The site on the C-terminal part of a transcriptional regulatory protein from Amycolatopsis pretoriensis posed a mixed chemical problem: a binder had to accommodate positively charged arginines, a small nonpolar patch, and a loop offering an aspartate and exposed backbone. All structures and outcomes described here were computed, and none was measured.

Target sequence: MIDQPGTSVPYAPVPERIQVGGLDLHLDGYRVFASGESLVLSRKEFEILYSLARARGRVCSRKQLQAEVWGDGTHTGSRSLDFHIRSLRVKLGDPGAIVTVRSIGYKIGVAG

Starting nanobody: EVQLVESGGGLVQAGGSLRLSCVASGISISDSLMAWYRQPPGNERDWVATIAGDEKKYADSVKGRFTVSRDNAKNTLYLQMNSLEPEDTATYYCWDDDGDIWGQGTLVTVSS

Folding the sequences together gives this model.
Amino acid sequence: MIDQPGTSVPYAPVPERIQVGGLDLHLDGYRVFASGESLVLSRKEFEILYSLARARGRVCSRKQLQAEVWGDGTHTGSRSLDFHIRSLRVKLGDPGAIVTVRSIGYKIGVAG
Amino acid sequence: EVQLVESGGGLVQAGGSLRLSCVASGISISDSLMAWYRQPPGNERDWVATIAGDEKKYADSVKGRFTVSRDNAKNTLYLQMNSLEPEDTATYYCWDDDGDIWGQGTLVTVSS
Repeated sequence: MIDQPGTSVPYAPVPERIQVGGLDLHLDGYRVFASGESLVLSRKEFEILYSLARARGRVCSRKQLQAEVWGDGTHTGSRSLDFHIRSLRVKLGDPGAIVTVRSIGYKIGVAG
Repeated sequence: EVQLVESGGGLVQAGGSLRLSCVASGISISDSLMAWYRQPPGNERDWVATIAGDEKKYADSVKGRFTVSRDNAKNTLYLQMNSLEPEDTATYYCWDDDGDIWGQGTLVTVSS
């Protein structure tokens, strides 16, 4: 893949705020609230969570998440993705807030 | 093969204490992200507590009353439950992130 990271021409709006599964993500200022409590996330942690939340419960493939967060198709993001998912689960408290879909990727966990 | 087996459930009076155990086989839990969930009769499964390394997180409803811990030598996760209330009545399940597996559950009944 030769695409440049950060080169984007989407004129479709990106949500400034997403509410899903007890999470409230504000793109402005990279802020996240879980059940009203502010969470301190790294830039990569926020970007992963935002991508999952934007899919609103649909599965995000590992390749998709790597491209959206790390900006290219390199293998640099592969091990880093799993590490950040684990860190997110700890920070979120309930690990079920992010669901692993084996051999495919991850999705946001919605209360069912 | 990976298995989680919960035990220690039973009937207990309100205000009492109980310790649940979750014995893991086929996987080491020493660095695993693990959690306890519970399912009250006729209701959805709720998150109770999470442990990852030395980090511990609790649902608001059990903070100050429940403690999650593990014994690496016995490959066992524990949930110490104090000041039990009738609302704590549920089947308790342990879950392991690495295996993405659940135990079969152990029933806790708290009587008035």

Numbering ran sequentially along each chain, without an antibody scheme. Target R86, R89, V90, P95 and G96 lay in helices, and G93 and D94 in a loop. The nanobody met them with its three binding loops, CDR1 to CDR3, and with framework residues Y37 and W47. Each round applied two swaps to the current lead, initially the starting nanobody.

In round 1, A52D+D97Y was predicted to impair binding severely. Binder D97 in CDR3 had formed a salt bridge with target R89, and A52 in CDR2 had grazed target V90. The variant could not be placed reliably; a bulky ring or a charge beside valine may have fitted poorly.

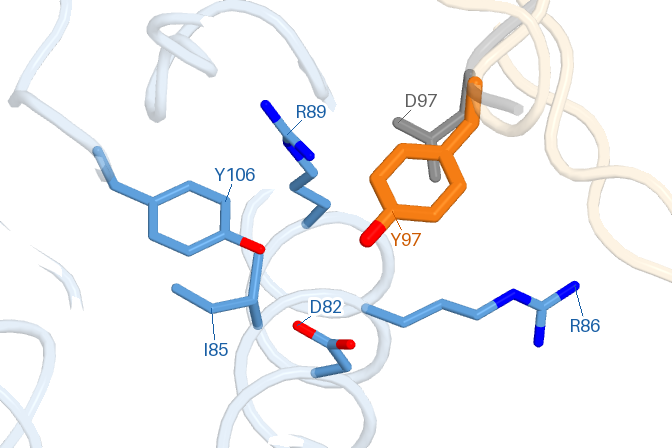
Binder D97Y near target D82, I85, R86, R89 and Y106, with the old side chain gray, the new one orange and target residues blue. The close-ups each come from a single predicted structure, whose polar contacts are dashed; the text counts only contacts that most of the models share.

With A35P+T50S in round 2, the modelled interface deteriorated sharply. Binder A35 in CDR1 had rested against target P95, while T50 in CDR2 had hydrogen-bonded to the target G93 backbone. No dependable pose emerged. Serine retained a hydroxyl, so the missing methyl or backbone strain from proline may have mattered.

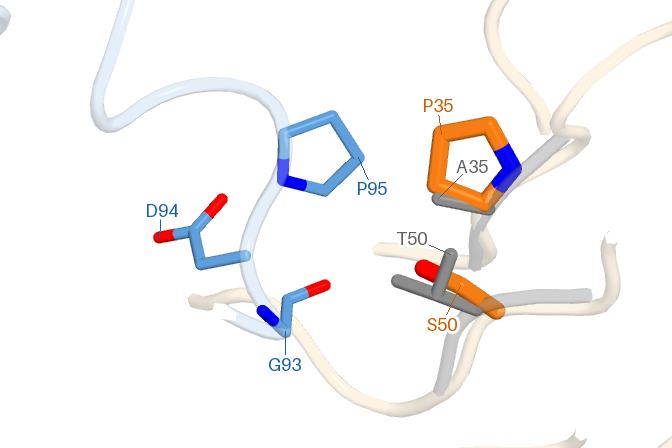
Binder A35P+T50S, overlaid on the lead's pose, with target G93, D94 and P95.

Round 3 tried L33G+T50N, and the modelled interaction got much weaker. Binder L33 in CDR1 had covered target R89, V90 and P95. Glycine offered no side chain for that job, and asparagine changed the group facing target G93. Either could explain why the pose became uncertain.

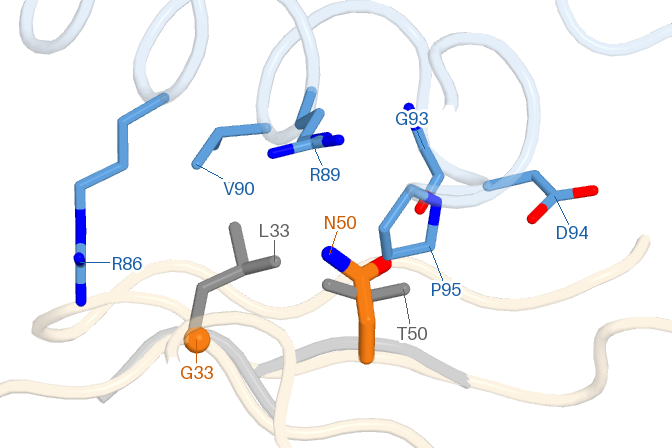
Binder L33G+T50N, overlaid on the lead's pose, with target R89, V90, G93 and P95.

D31L+E55D made the round 4 design far less likely to bind, by the model. Binder D31 in CDR1 had used its backbone to hydrogen-bond to target R86, and E55 in CDR2 had leaned on target V90. Aspartate's shorter reach was a possible cause, but no reliable complex was available to show it.

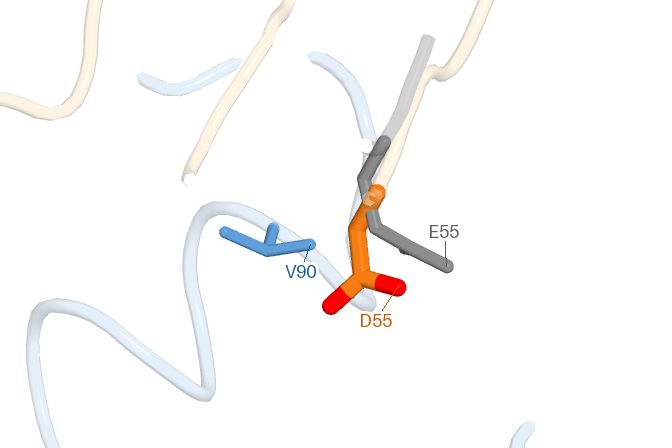
Binder E55D beside target V90.

In round 5, A35V+G99T was expected to hurt greatly. Binder A35 had touched target P95, and the backbone of G99 in CDR3 had hydrogen-bonded to target R102. Branched side chains may have crowded these small positions, although the new arrangement remained unresolved.

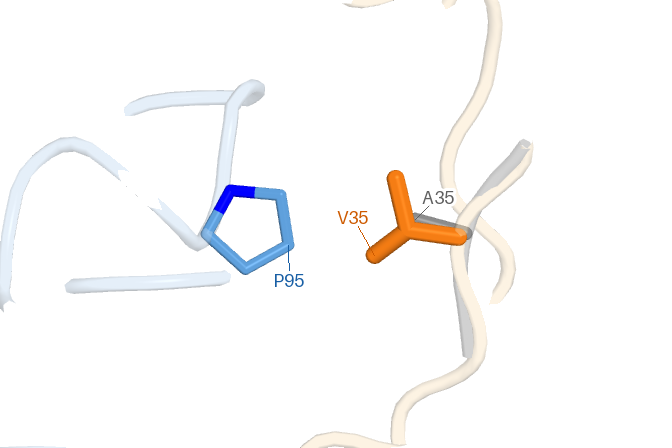
Binder A35V, overlaid on the lead's pose, with target P95.

Round 6 introduced L33F+D100V, and the modelled interface deteriorated markedly. Binder D100 in CDR3 had only brushed target T100 and R102, whereas binder L33 sat centrally. The larger ring might have disturbed that central fit, but the variant had no trustworthy pose to inspect.

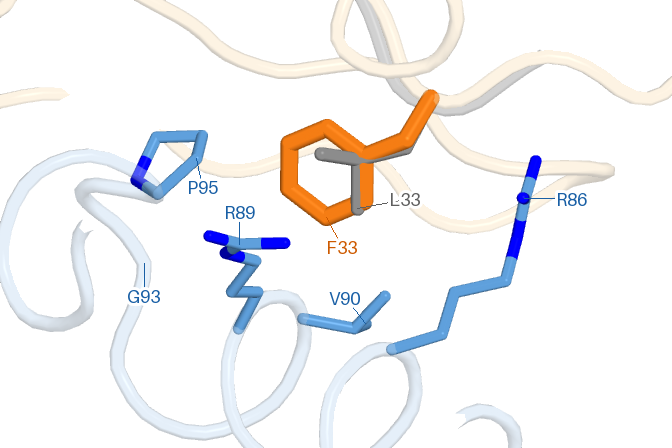
Binder L33F, overlaid on the lead's pose, with target R89, V90 and P95.

D31R+A52S, in round 7, was predicted to impair binding. Binder R31 kept the backbone hydrogen bond to target R86, and S52 grazed target V90 as alanine had. Elsewhere, binder G99 lost its bond to target R102. An added positive charge near the target's arginines may also have been unfavorable.

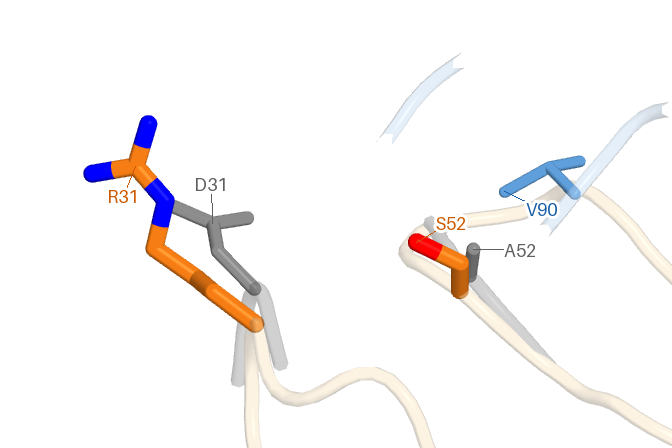
Binder D31R+A52S with target V90.

Under L33E+D97Y in round 8, the modelled interaction became far weaker. Both original residues had engaged target R89, by packing and charge pairing respectively, and the variant found no clear placement. A carboxylate was plausibly a poor cover for nonpolar target V90 and P95.

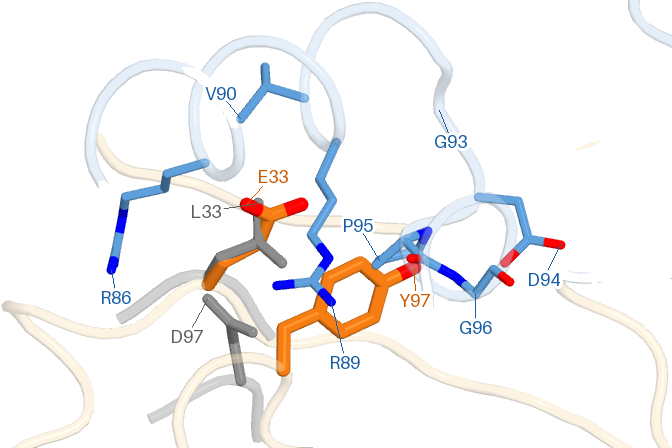
Binder L33E+D97Y, overlaid on the lead's pose, with target R89, V90 and P95.

Round 9 paired L33T+D97S, which was expected to hurt substantially. The same two partners of target R89 became small hydroxyl-bearing residues, and the binding geometry was left in doubt. They may have covered too little surface. The starting nanobody remained the current lead.

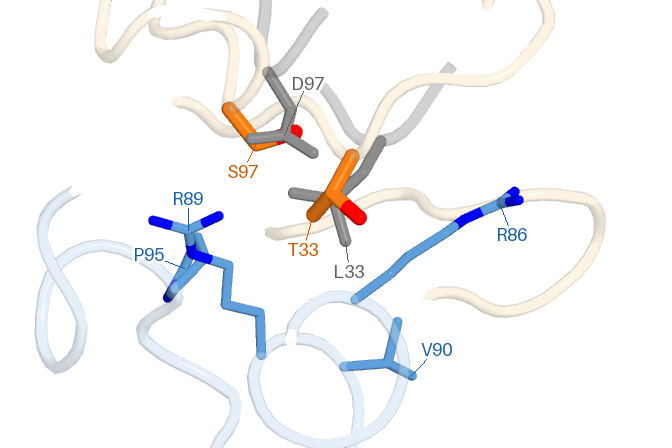
Binder L33T+D97S with target R86, R89, V90 and P95.

With S32A+D98E in round 10, the modelled interface improved. Binder position 32 in CDR1 skimmed target R86 both before and after. In CDR3, D98 had lightly touched target R86 and R102, while E98 held no persistent contact. Binder L33, however, gained packing against target R86, suggesting an indirect benefit that could not be assigned to either swap. Both were carried forward.

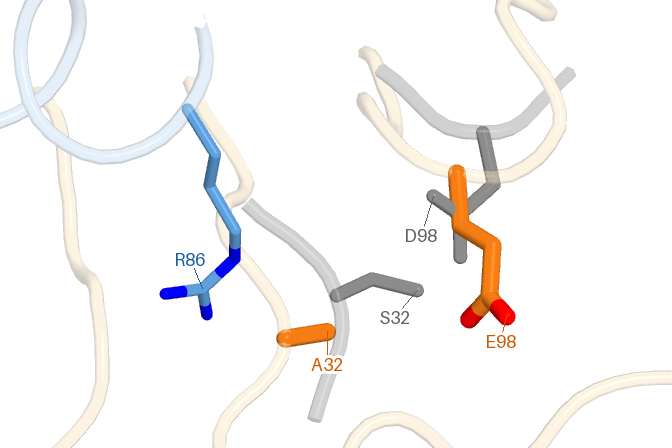
Binder S32A+D98E with target R86.

In round 11, D97V+G99A was predicted to improve binding greatly. Binder V97 replaced the salt bridge to target R89 with packing against target R89 and P95, while A99 gave up the bond to target R102. Binder E98 now lay against target R86 and formed a salt bridge with it, and binder W95 reached target G96, although binder L33 released target V90 and P95. Valine probably suited the nonpolar surface formed by the proline ring and the arginine's carbon chain, but its effect was not isolated. This design became the current lead.

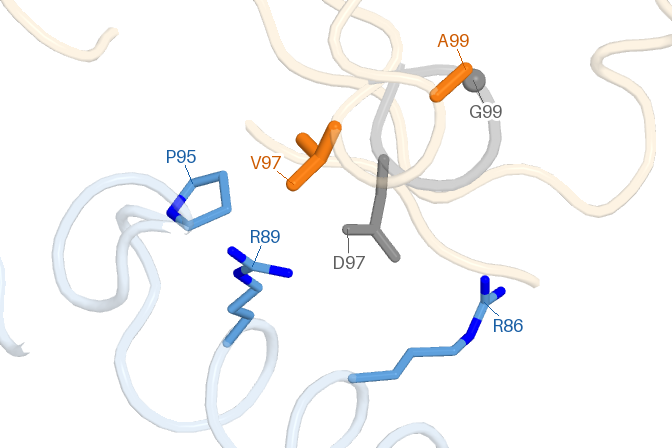
Binder D97V+G99A with target R86, R89 and P95.

L33F+V97S left the round 12 design much less likely to bind, by the model. Binder L33 had covered target R86 and R89, and V97 had covered target R89 and P95. No convincing pose remained, perhaps because one nonpolar contact was enlarged while the other became small and polar.

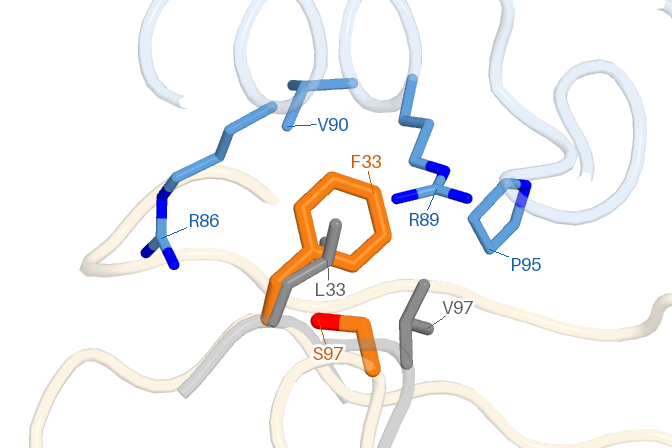
Binder L33F+V97S, overlaid on the lead's pose, with target R86, R89, V90 and P95.

Round 13 tested D31V+W95T, and the modelled interaction got weaker. Binder V31 preserved the backbone bond to target R86. In CDR3, T95 lost the tryptophan's contacts with target P95 and G96; binder A35 also left target P95, though binder L33 regained it. Removal of the broad indole ring was the likelier cause.

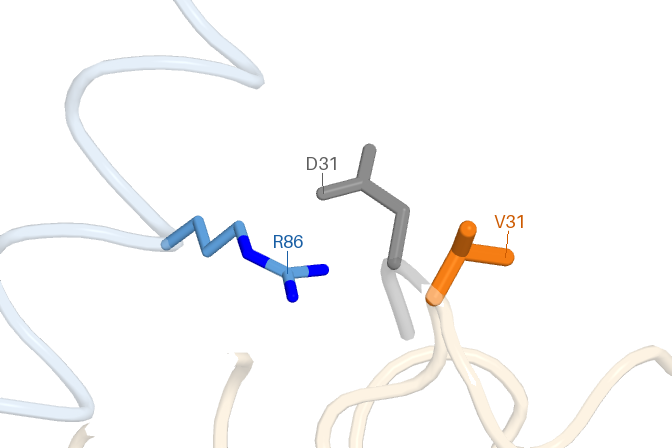
Binder D31V beside target R86.

With D31T+K56L in round 14, predicted binding was essentially unchanged. Binder T31 still bonded to target R86 through its backbone, which needed no particular side chain, and position 56 in CDR2 made no lasting contact as either lysine or leucine. The current lead was retained.

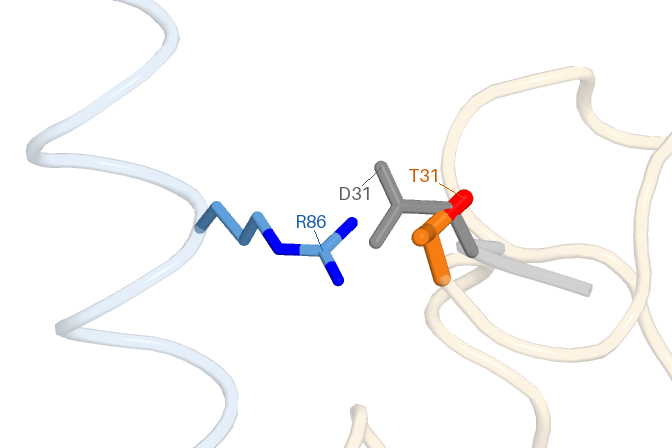
Binder D31T beside target R86.

In round 15, L33F+T50V made the modelled interface deteriorate sharply. Binder F33 added target V90 and P95 to leucine's contacts, while V50 still touched target P95 but could not hydrogen-bond to target G93. Binder Y37 gained packing on target P95, binder K57 and D100 gained hydrogen bonds to target V90 and R102 respectively, and binder E55 lost target V90. The added contacts did not explain the result; leaving the target G93 backbone without its partner may have outweighed them.

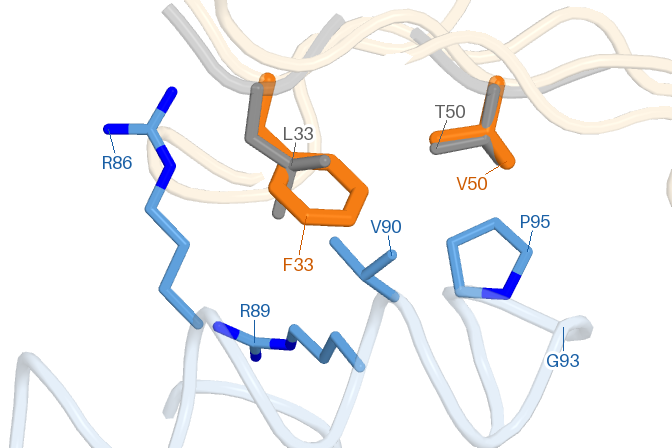
Binder L33F+T50V with target R86, R89, V90, G93 and P95.

L33E+T50S, in round 16, was expected to hurt severely. Binder L33 had lain along target R86 and R89, and T50 had both bonded to target G93 and touched target P95. The variant had no reliable placement, suggesting that an acid near the arginines and a retained hydroxyl could not replace the nonpolar packing.

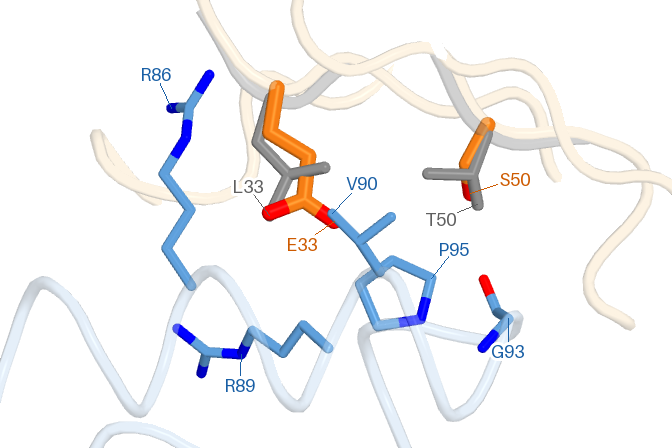
Binder L33E+T50S, overlaid on the lead's pose, with target R86, R89, G93 and P95.

Round 17 brought L33S+K57L, and the modelled interaction weakened greatly. Serine removed most of the side chain that had met target R86 and R89, while leucine replaced the CDR2 lysine resting on target G93. Lost reach at either position might account for the poorly defined complex.

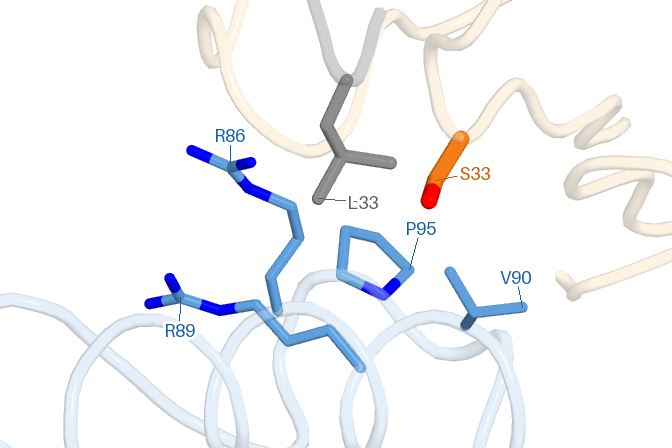
Binder L33S with target R86, R89, V90 and P95.

In round 18, L33I+T50R was predicted to impair binding heavily. Isoleucine moved the branch point of the side chain facing target R86 and R89, and arginine was probably too long for threonine's place against target G93 and P95. Without a credible pose, the two effects could not be separated.

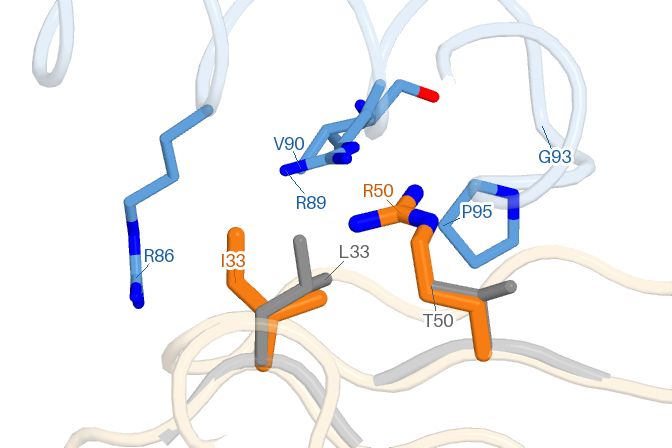
Binder L33I+T50R, overlaid on the lead's pose, with target R86, R89, G93 and P95.

The best design overall came from round 11 and carried S32A+D97V+D98E+G99A. Its interface was confidently modelled, and its predicted binding was far better than that of the starting nanobody.

Final sequence: EVQLVESGGGLVQAGGSLRLSCVASGISISDALMAWYRQPPGNERDWVATIAGDEKKYADSVKGRFTVSRDNAKNTLYLQMNSLEPEDTATYYCWDVEADIWGQGTLVTVSS

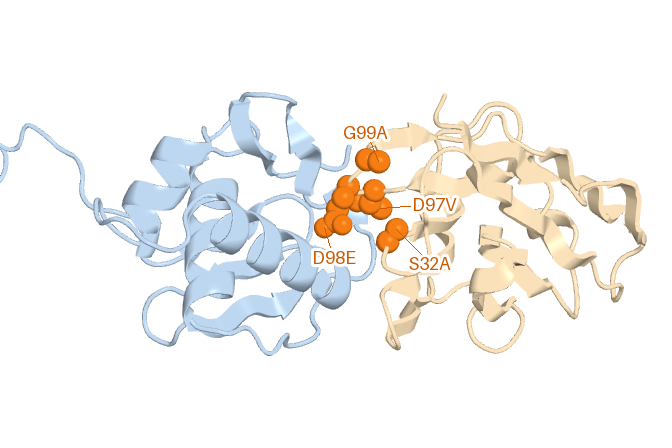
The whole final complex, with the target pale blue, the binder pale orange and side chains that differ from the start as orange spheres.

The predictions favored a binder that met this target's arginines and proline with nonpolar surface as well as charge: L33 against target R86 and R89, a compact V97 against target R89 and P95, a small A35 and an aromatic W95 around target P95, and an acidic E98 reaching target R86. Around the target's loop, they favored hydroxyl groups, with binder T50 bonding to target G93 and binder Y37 to target D94 and G96. Binder W47, E55 and K57 supplied the surrounding packing, although neither Y37 nor W47 was ever varied. Binder position 31 worked through its backbone and tolerated threonine.

The predictions argued against replacing binder L33 or T50, enlarging A35, shrinking W95, shortening E55 or K57, putting tyrosine or serine at position 97, or putting arginine at position 31. Because every swap came with a partner, these cautions were inferences, best supported at binder positions 33 and 50, where every variant tried fared far worse in the model.